Editing a minibinder against a Xanthomonadales OmpH family protein

The target was an OmpH family outer membrane protein from Xanthomonadales.

Target sequence: MRQTLAAVLLLWTGAAHTATPVLVVDLSEAYTRSTALAGLLADVDSELQALSRRHRPELERLTAEMRELKQAGGATRDRQLQVIRRINEIETEAEREQERLSEANQRAIAEVDAAIAEVKKLLKSERAAAAVLDIQETQYVRPDCDCLVSDDLYRLLNERLPRVSLDLDPPGAGS

Starting binder: MEEEDEEDVEEEMEDFFRRFRERVREFEEALSSSSSSPPPPGRRLGSGFAKLLQSFIPRWGEAMKKILRSILLL

In silico complex, binder last:
Amino acid sequence: MRQTLAAVLLLWTGAAHTATPVLVVDLSEAYTRSTALAGLLADVDSELQALSRRHRPELERLTAEMRELKQAGGATRDRQLQVIRRINEIETEAEREQERLSEANQRAIAEVDAAIAEVKKLLKSERAAAAVLDIQETQYVRPDCDCLVSDDLYRLLNERLPRVSLDLDPPGAGS
Amino acid sequence: MEEEDEEDVEEEMEDFFRRFRERVREFEEALSSSSSSPPPPGRRLGSGFAKLLQSFIPRWGEAMKKILRSILLL
Repeated sequence: MRQTLAAVLLLWTGAAHTATPVLVVDLSEAYTRSTALAGLLADVDSELQALSRRHRPELERLTAEMRELKQAGGATRDRQLQVIRRINEIETEAEREQERLSEANQRAIAEVDAAIAEVKKLLKSERAAAAVLDIQETQYVRPDCDCLVSDDLYRLLNERLPRVSLDLDPPGAGS
Repeated sequence: MEEEDEEDVEEEMEDFFRRFRERVREFEEALSSSSSSPPPPGRRLGSGFAKLLQSFIPRWGEAMKKILRSILLL
């Protein structure tokens, strides 16, 4: 009788001690708390500035030249067509540059996503949790809940992936 | 006259970067003041930041196209 009662009590308290809690993270905070994403934002800004600086002198030259040619009239038709051809070439170049940067940015974001997934798995294992949810997937979580592990998530994320790079020339893209 | 042309191209490029930085600042301010209703579902990096970066790269392309079209319309 007493052994049976003690076994029942241990089973109940044992289940509570081995409970598989649900962990919650706020992934919307990644944009200010991930050093990799902060660096990516700066690198995209820097790359767009470099692209703009590279094109600016020719755009200014073509603007001035076309203005002169249009004032001069029909004797300049062949030169106007050459300017138009160069404009089309620049447009094609800019589209290609935009595509390369967009694809590099997408790969960098995918790297951060993969690192977040790895950190979520690590936290799940370390805490013996059943799941790790984004706070957006919940209806309400107490602000002081021990299940809120965003601080641990971003600490581990920044240790494992402090930075990502823009890879503008990935292997196999040109073959 | 060339100074006016340089200002037009420079102004368009500066407008793009000003808008980019304003949108980044607005995004950061929204995050730091957020205690409101649940934001949209975010099972990945949160859709707001990904959309911010992915939207501004094509906007650079549109700024370039705008400059090129303005040359054609002189």

All structures and binding outcomes described here were computational predictions, and none was measured experimentally.

1. R21Q, F27M, L31A and L74K together sharply decreased predicted affinity, so the starting design remained the current lead. Binder Arg21, in helix 1, had formed a salt bridge with target Asp45, while the binder's terminal Leu74 had rested against target Thr63, Met66 and Arg67. Glutamine removed the first charge pairing, and lysine may have been repelled by Arg67. The other two positions had made little or no contact. The mutant could not be placed reliably, leaving the cause unresolved.

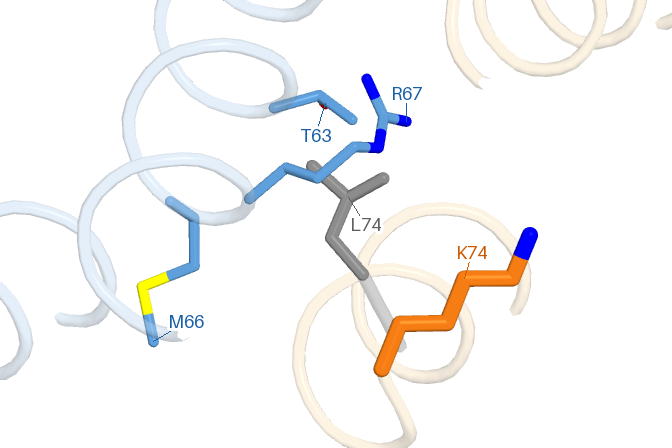
L74K beside target Thr63, Met66 and Arg67, with the old side chain in gray, the new one in orange and target residues in blue. Here and below, any dashes link polar atoms that lie close in one sampled model; the discussion ignores those that don't recur across predictions.

2. With L53Q alone, the modelled interface deteriorated severely. Binder Leu53, in helix 2, had nestled among target Leu40, Leu41, Val44 and Asn105, and the mutant had no dependable binding pose. Glutamine is close to leucine in size, but its amide needs hydrogen-bond partners, which this largely hydrophobic patch probably could not supply.

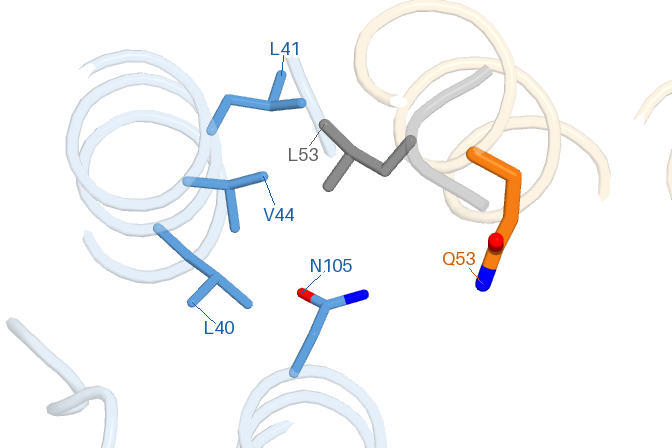
L53Q with target Leu40, Leu41, Val44 and Asn105.

3. The mutant carrying D5E, R44H, S47M and I67E was expected to be a much weaker binder. Binder Ile67 had leaned on target Leu59, and binder Asp5 had paired with target Arg67, whereas Arg44 and Ser47 on the binder had no consistent partners. A carboxylate beside a leucine was a plausible liability, although four simultaneous edits and an uncertain pose prevented a firm assignment.

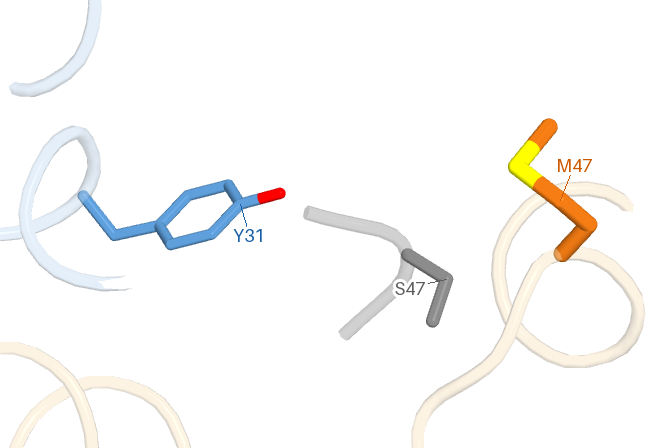
S47M near target Tyr31, with the mutant overlaid on the earlier pose.

4. M1G, V24E, W60I and I71D underperformed badly in silico. Binder Trp60 had spanned target Leu48, Leu51, His55 and Ala94 and hydrogen-bonded to Ser52, a combination that isoleucine lacks both the surface and the ring NH to reproduce. Binder Ile71 had sat among target Leu62, Thr63, Met66 and Ile87, likely a poor setting for aspartate. V24E added another charge near target Leu41, while the binder's first residue had no stable contact. No convincing complex emerged.

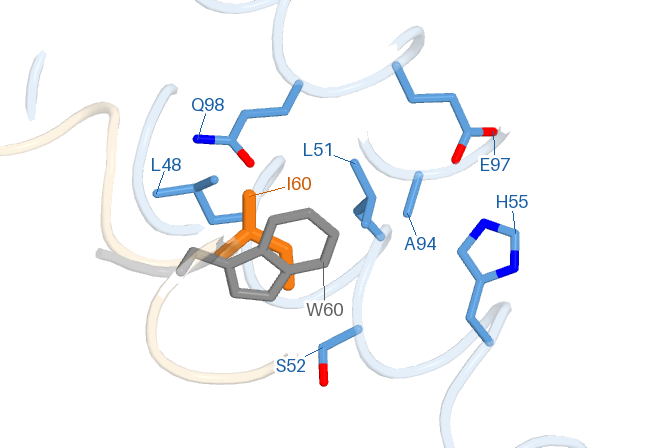
W60I with surrounding target residues, including Leu48, Leu51, Ser52, His55 and Ala94.

5. Combining D5E, M13F, F20K and R44S was expected to reduce affinity greatly. In binder helix 1, Met13 had lain against target Ser52 and Arg56, and Phe20 had just grazed target Leu41. Trading that ring for a charged lysine may have disturbed hydrophobic packing, possibly within the binder itself. With no trustworthy pose for the mutant, the contacts could not single out an edit.

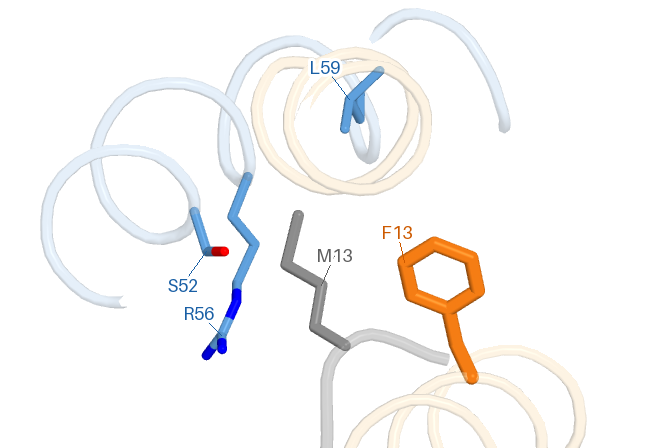
M13F near target Ser52, Arg56 and Leu59, with the mutant superimposed on the earlier pose.

6. After the single edit V24T, predicted affinity decreased steeply. Binder Val24, in helix 1, had only brushed target Leu41, so its contacts did little to explain why the mutant lacked a reliable pose. Threonine has nearly the shape of valine but replaces a methyl with a hydroxyl, suggesting that this spot was sensitive to polarity.

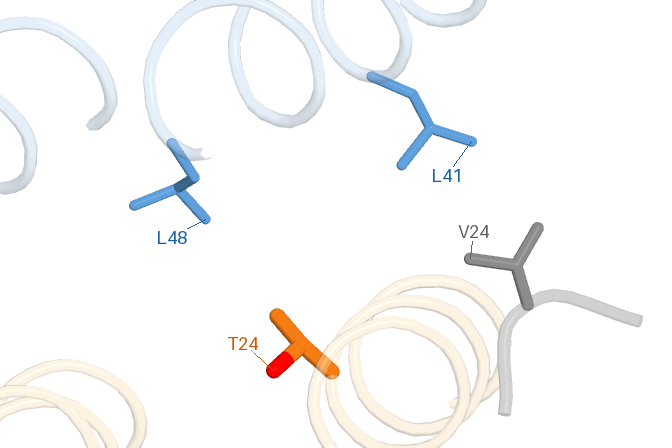
V24T near target Leu41 and Leu48, with the mutant placed on the earlier pose.

7. I71M, in helix 2, gave what was expected to be a far weaker binder. The isoleucine had fitted against target Leu62, Thr63, Met66 and Ile87, but the methionine version could not be positioned with confidence. Hydrophobicity alone was apparently insufficient here. The site may have preferred a compact, branched side chain to a longer one that gives up more flexibility on burial.

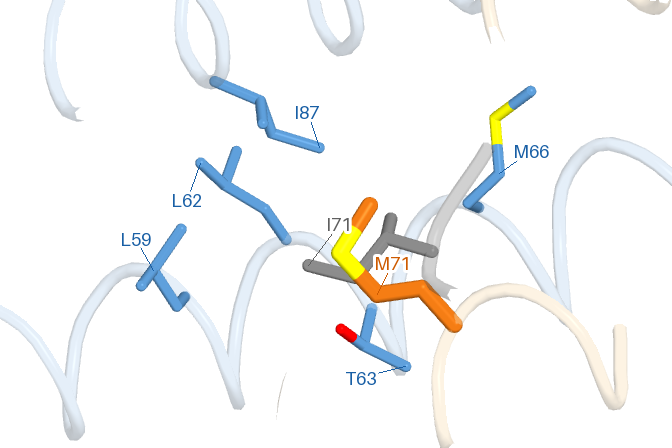
I71M among target Leu59, Leu62, Thr63, Met66 and Ile87.

8. D5E, R43E, G46L and K65R made the modelled interface deteriorate drastically. Binder Gly46 had donated or accepted a backbone hydrogen bond with target Tyr31, and leucine may have crowded that close approach. D5E and K65R kept the charges that had paired with target Arg67 and Glu95 but altered their reach, while R43E reversed a loop charge with no regular partner. The mutant's placement was too uncertain to distinguish these effects.

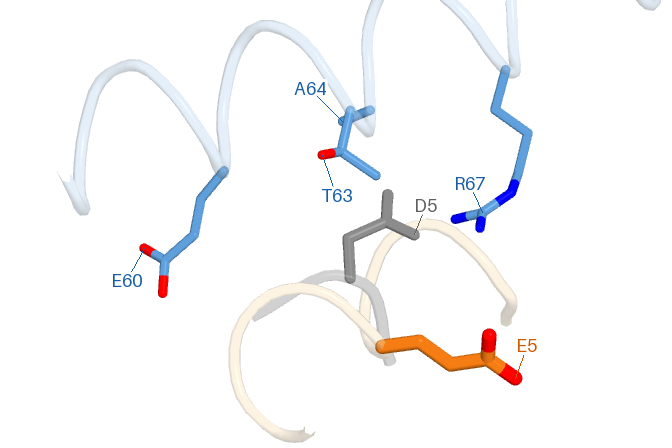
D5E near target Glu60, Thr63, Ala64 and Arg67, with the mutant overlaid on the earlier pose.

9. M13F, R23L, L31M and F56I outperformed the starting design in silico, and all four were carried forward in the current lead. Binder Phe13 kept methionine's contacts with target Ser52 and Arg56 and also reached Leu59. Binder Ile56 gained light contact with target Val44 and Leu48, while the binder's Met31 stayed peripheral and Leu23 had no lasting contact. The added hydrophobic contact may have outweighed the loss of binder Lys65's packing against target Glu91 and Glu95. No edit was isolated, however, and M13F had also been present in mutant 5.

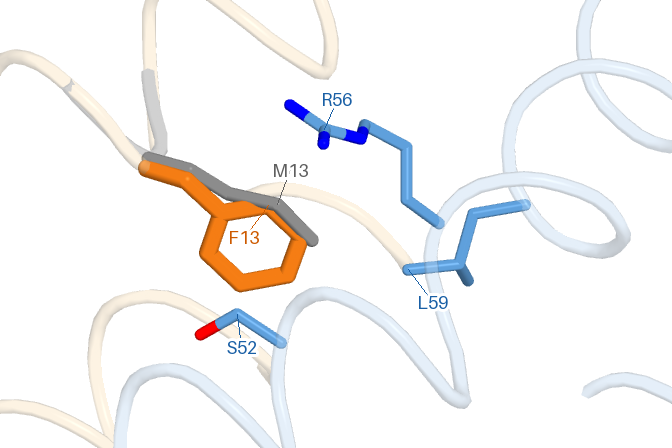
M13F with target Ser52, Arg56 and Leu59.

10. Adding D8E, L45Y, I56K and L74H to the current lead was expected to reduce affinity substantially. I56K introduced a charge where the binder had skimmed target Val44 and Leu48, a likely mismatch. L74H changed the side chain lying against target Thr63, Met66 and Arg67, while binder positions 8 and 45 had contributed little contact. No credible pose was available to show the new interactions.

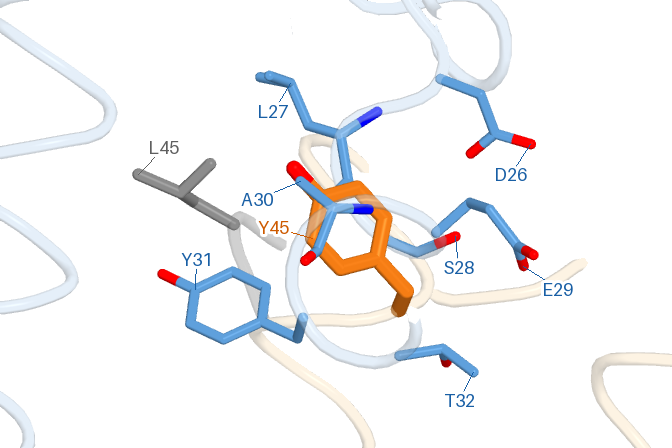
L45Y beside target residues Asp26 through Thr32, with the mutant superimposed on the earlier pose.

11. With V9I, F17Y, Q54S and I57M, predicted affinity fell far below that of the current lead. Binder Ile57 had touched target Val44, Gln98, Leu101, Ser102 and Asn105, whereas methionine retained only Gln98. Binder position 54 lost target Ile109, position 9 left target Leu59 and Glu60, and position 17 moved from target Leu48 and Gln49 to Ser52. The whole binder shifted, suggesting that these modest changes in shape collectively spoiled the fit of both helices.

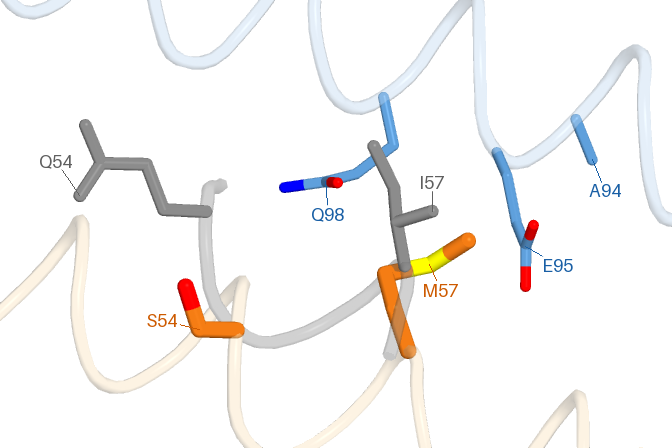
I57M and Q54S with target Ala94, Glu95 and Gln98, with the old binder overlaid on the new pose.

12. D8E, F49G, I57V and L68A underperformed by a wide margin in silico. Glycine at binder position 49 gave up the ring's contacts with target Tyr31, Leu37 and Leu41. Binder Val57 no longer reached target Val44 or Asn105, and binder Ala68 kept target Glu91 but lost Leu59, Ile87 and Ile90. Shrinking these side chains probably left helix 2 underpacked, and the contacts gained by helix 1 did not appear to compensate.

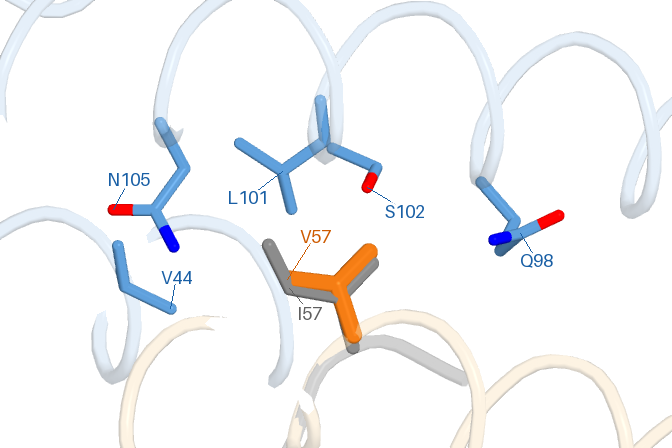
I57V with target Val44, Gln98, Leu101, Ser102 and Asn105.

13. The F16V, F20I, F49N and L53I mutant was expected to be a weaker binder. On helix 1, binder Val16 lost target Leu48, and binder Ile20 lost target Leu41. On helix 2, binder Asn49 only grazed target Tyr31 and Thr32, while binder Ile53 met target Tyr31 and Leu41 but gave up Leu40, Ile109 and a backbone hydrogen bond to Asn105. The smaller replacements for phenylalanine seemed unable to cover this hydrophobic surface.

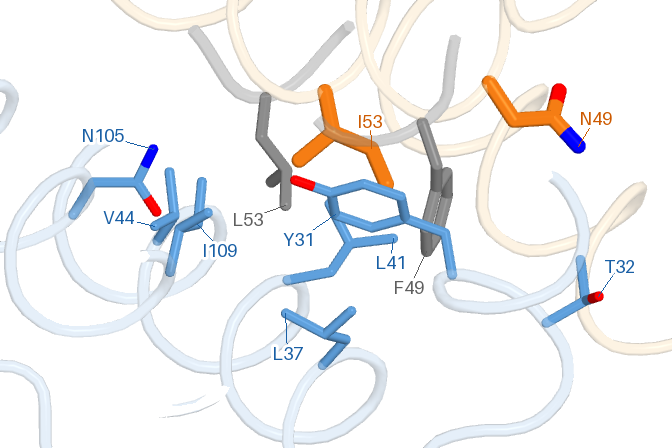
L53I and F49N with nearby target residues, including Tyr31, Leu37, Leu41 and Asn105.

14. L74Q left predicted affinity essentially unchanged and was not kept. At the binder's C terminus, glutamine still lay against target Met66 and Arg67 and added a hydrogen bond to Arg67. Contact with target Thr63 and the backbone hydrogen bond to Lys70 disappeared, as did a distant salt bridge between binder Glu10 and target Arg56. Gains and losses apparently balanced, so this position could tolerate a neutral polar residue.

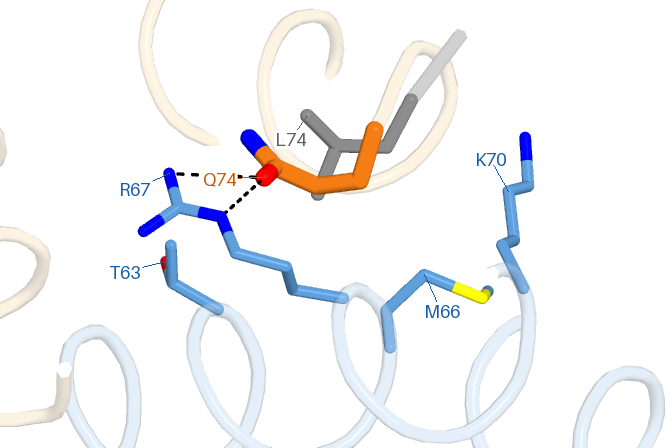
L74Q with target Thr63, Met66, Arg67 and Lys70.

15. With P58N, the modelled interface improved, and this mutant became the current lead. Binder Pro58, within helix 2, had made only glancing contact with target Gln98, whereas asparagine hydrogen-bonded to it. Binder Gln54 also gained a hydrogen bond to target Ser102 and binder Phe20 reached target Leu48, although some contacts were lost, including binder Leu53 with target Ile109. The benefit may have come from the new polar pairing, from restoring the helical backbone NH that proline lacks, or from both.

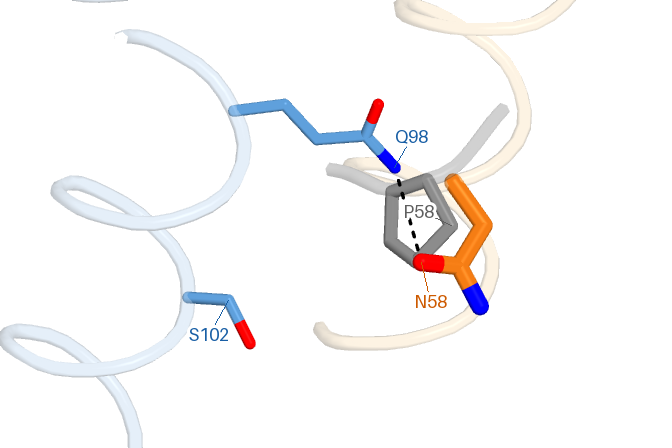
P58N with target Gln98 and Ser102.

16. S47E performed about as well as the current lead in silico and was not carried forward. Neither serine nor glutamate at this position early in binder helix 2 made a persistent target contact, which probably explained why the extra charge mattered so little.

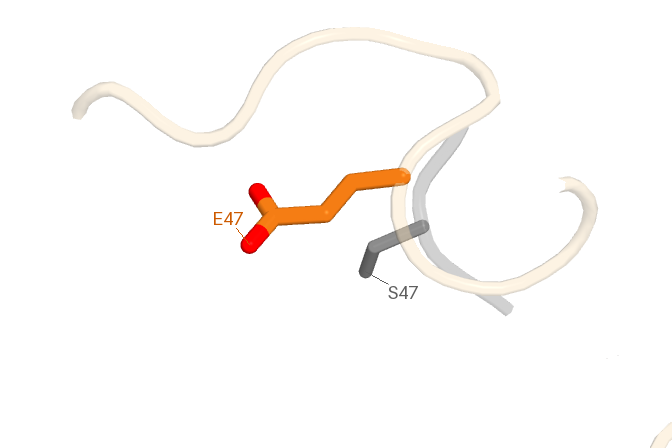
S47E, with no target residue near enough to be drawn.

17. F16Y, R44I, L53P and I67L brought a large decrease in predicted affinity. Binder Tyr16 lost target Leu48, binder Ile44 could not keep arginine's salt bridge to target Glu137, and binder Leu67 scarcely reached target Leu59. Binder Pro53 still touched target Tyr31, Leu41 and Val44, but proline may have distorted helix 2. The binder's Phe20 and Val24 also came away from target Leu41, so the disruption extended beyond the edited sites.

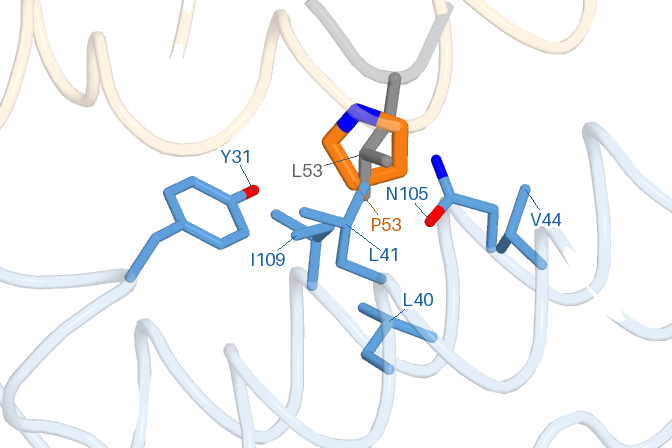
L53P with target Tyr31, Leu40, Leu41, Val44, Asn105 and Ile109.

The best design overall was mutant 15, which carried M13F, R23L, L31M, F56I and P58N. It had a confidently modelled interface and was expected to be a much stronger binder than the starting design.

Final binder: MEEEDEEDVEEEFEDFFRRFRELVREFEEAMSSSSSSPPPPGRRLGSGFAKLLQSIINRWGEAMKKILRSILLL

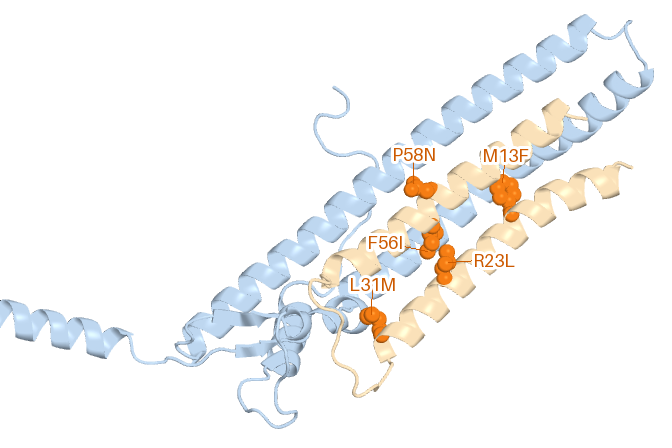
The whole final complex, with the target in pale blue, the binder in pale orange and side chains that differ from the start as orange spheres.

For this target, the predictions favored a long, closely fitted hydrophobic face on binder helix 2. That meant an aromatic Phe49 against target Tyr31, Leu37 and Leu41, Leu53 against target Leu40 and Leu41, and Ile57 against target Leu101. Farther along, binder Trp60 combined broad packing with a hydrogen bond to target Ser52, and the binder's Met64, Ile67, Leu68 and Ile71 covered the patch around target Leu59 and Ile87. Single edits supported leucine at binder position 53 and isoleucine at 71 most directly, while the rest relied on contacts or combined edits.

On binder helix 1, the favored design had phenylalanines at positions 13, 16, 17 and 20 along the target helix from Leu41 to Leu59, plus a nonpolar Val24. Polar residues suited places where they had partners: binder Asn58 with target Gln98, binder Gln54 with target Ser102 and Gln106, binder Asp5 with target Arg67, and binder Arg44 with target Glu137. Binder positions 47 and 74 tolerated glutamate and glutamine, respectively, without a predicted gain.

The predictions argued against adding charged or polar groups to the hydrophobic face, shrinking its large side chains, or having proline in the middle of helix 2. They also favored close attention to shape and polarity, since edits as conservative as V24T and I71M were each expected to reduce affinity sharply.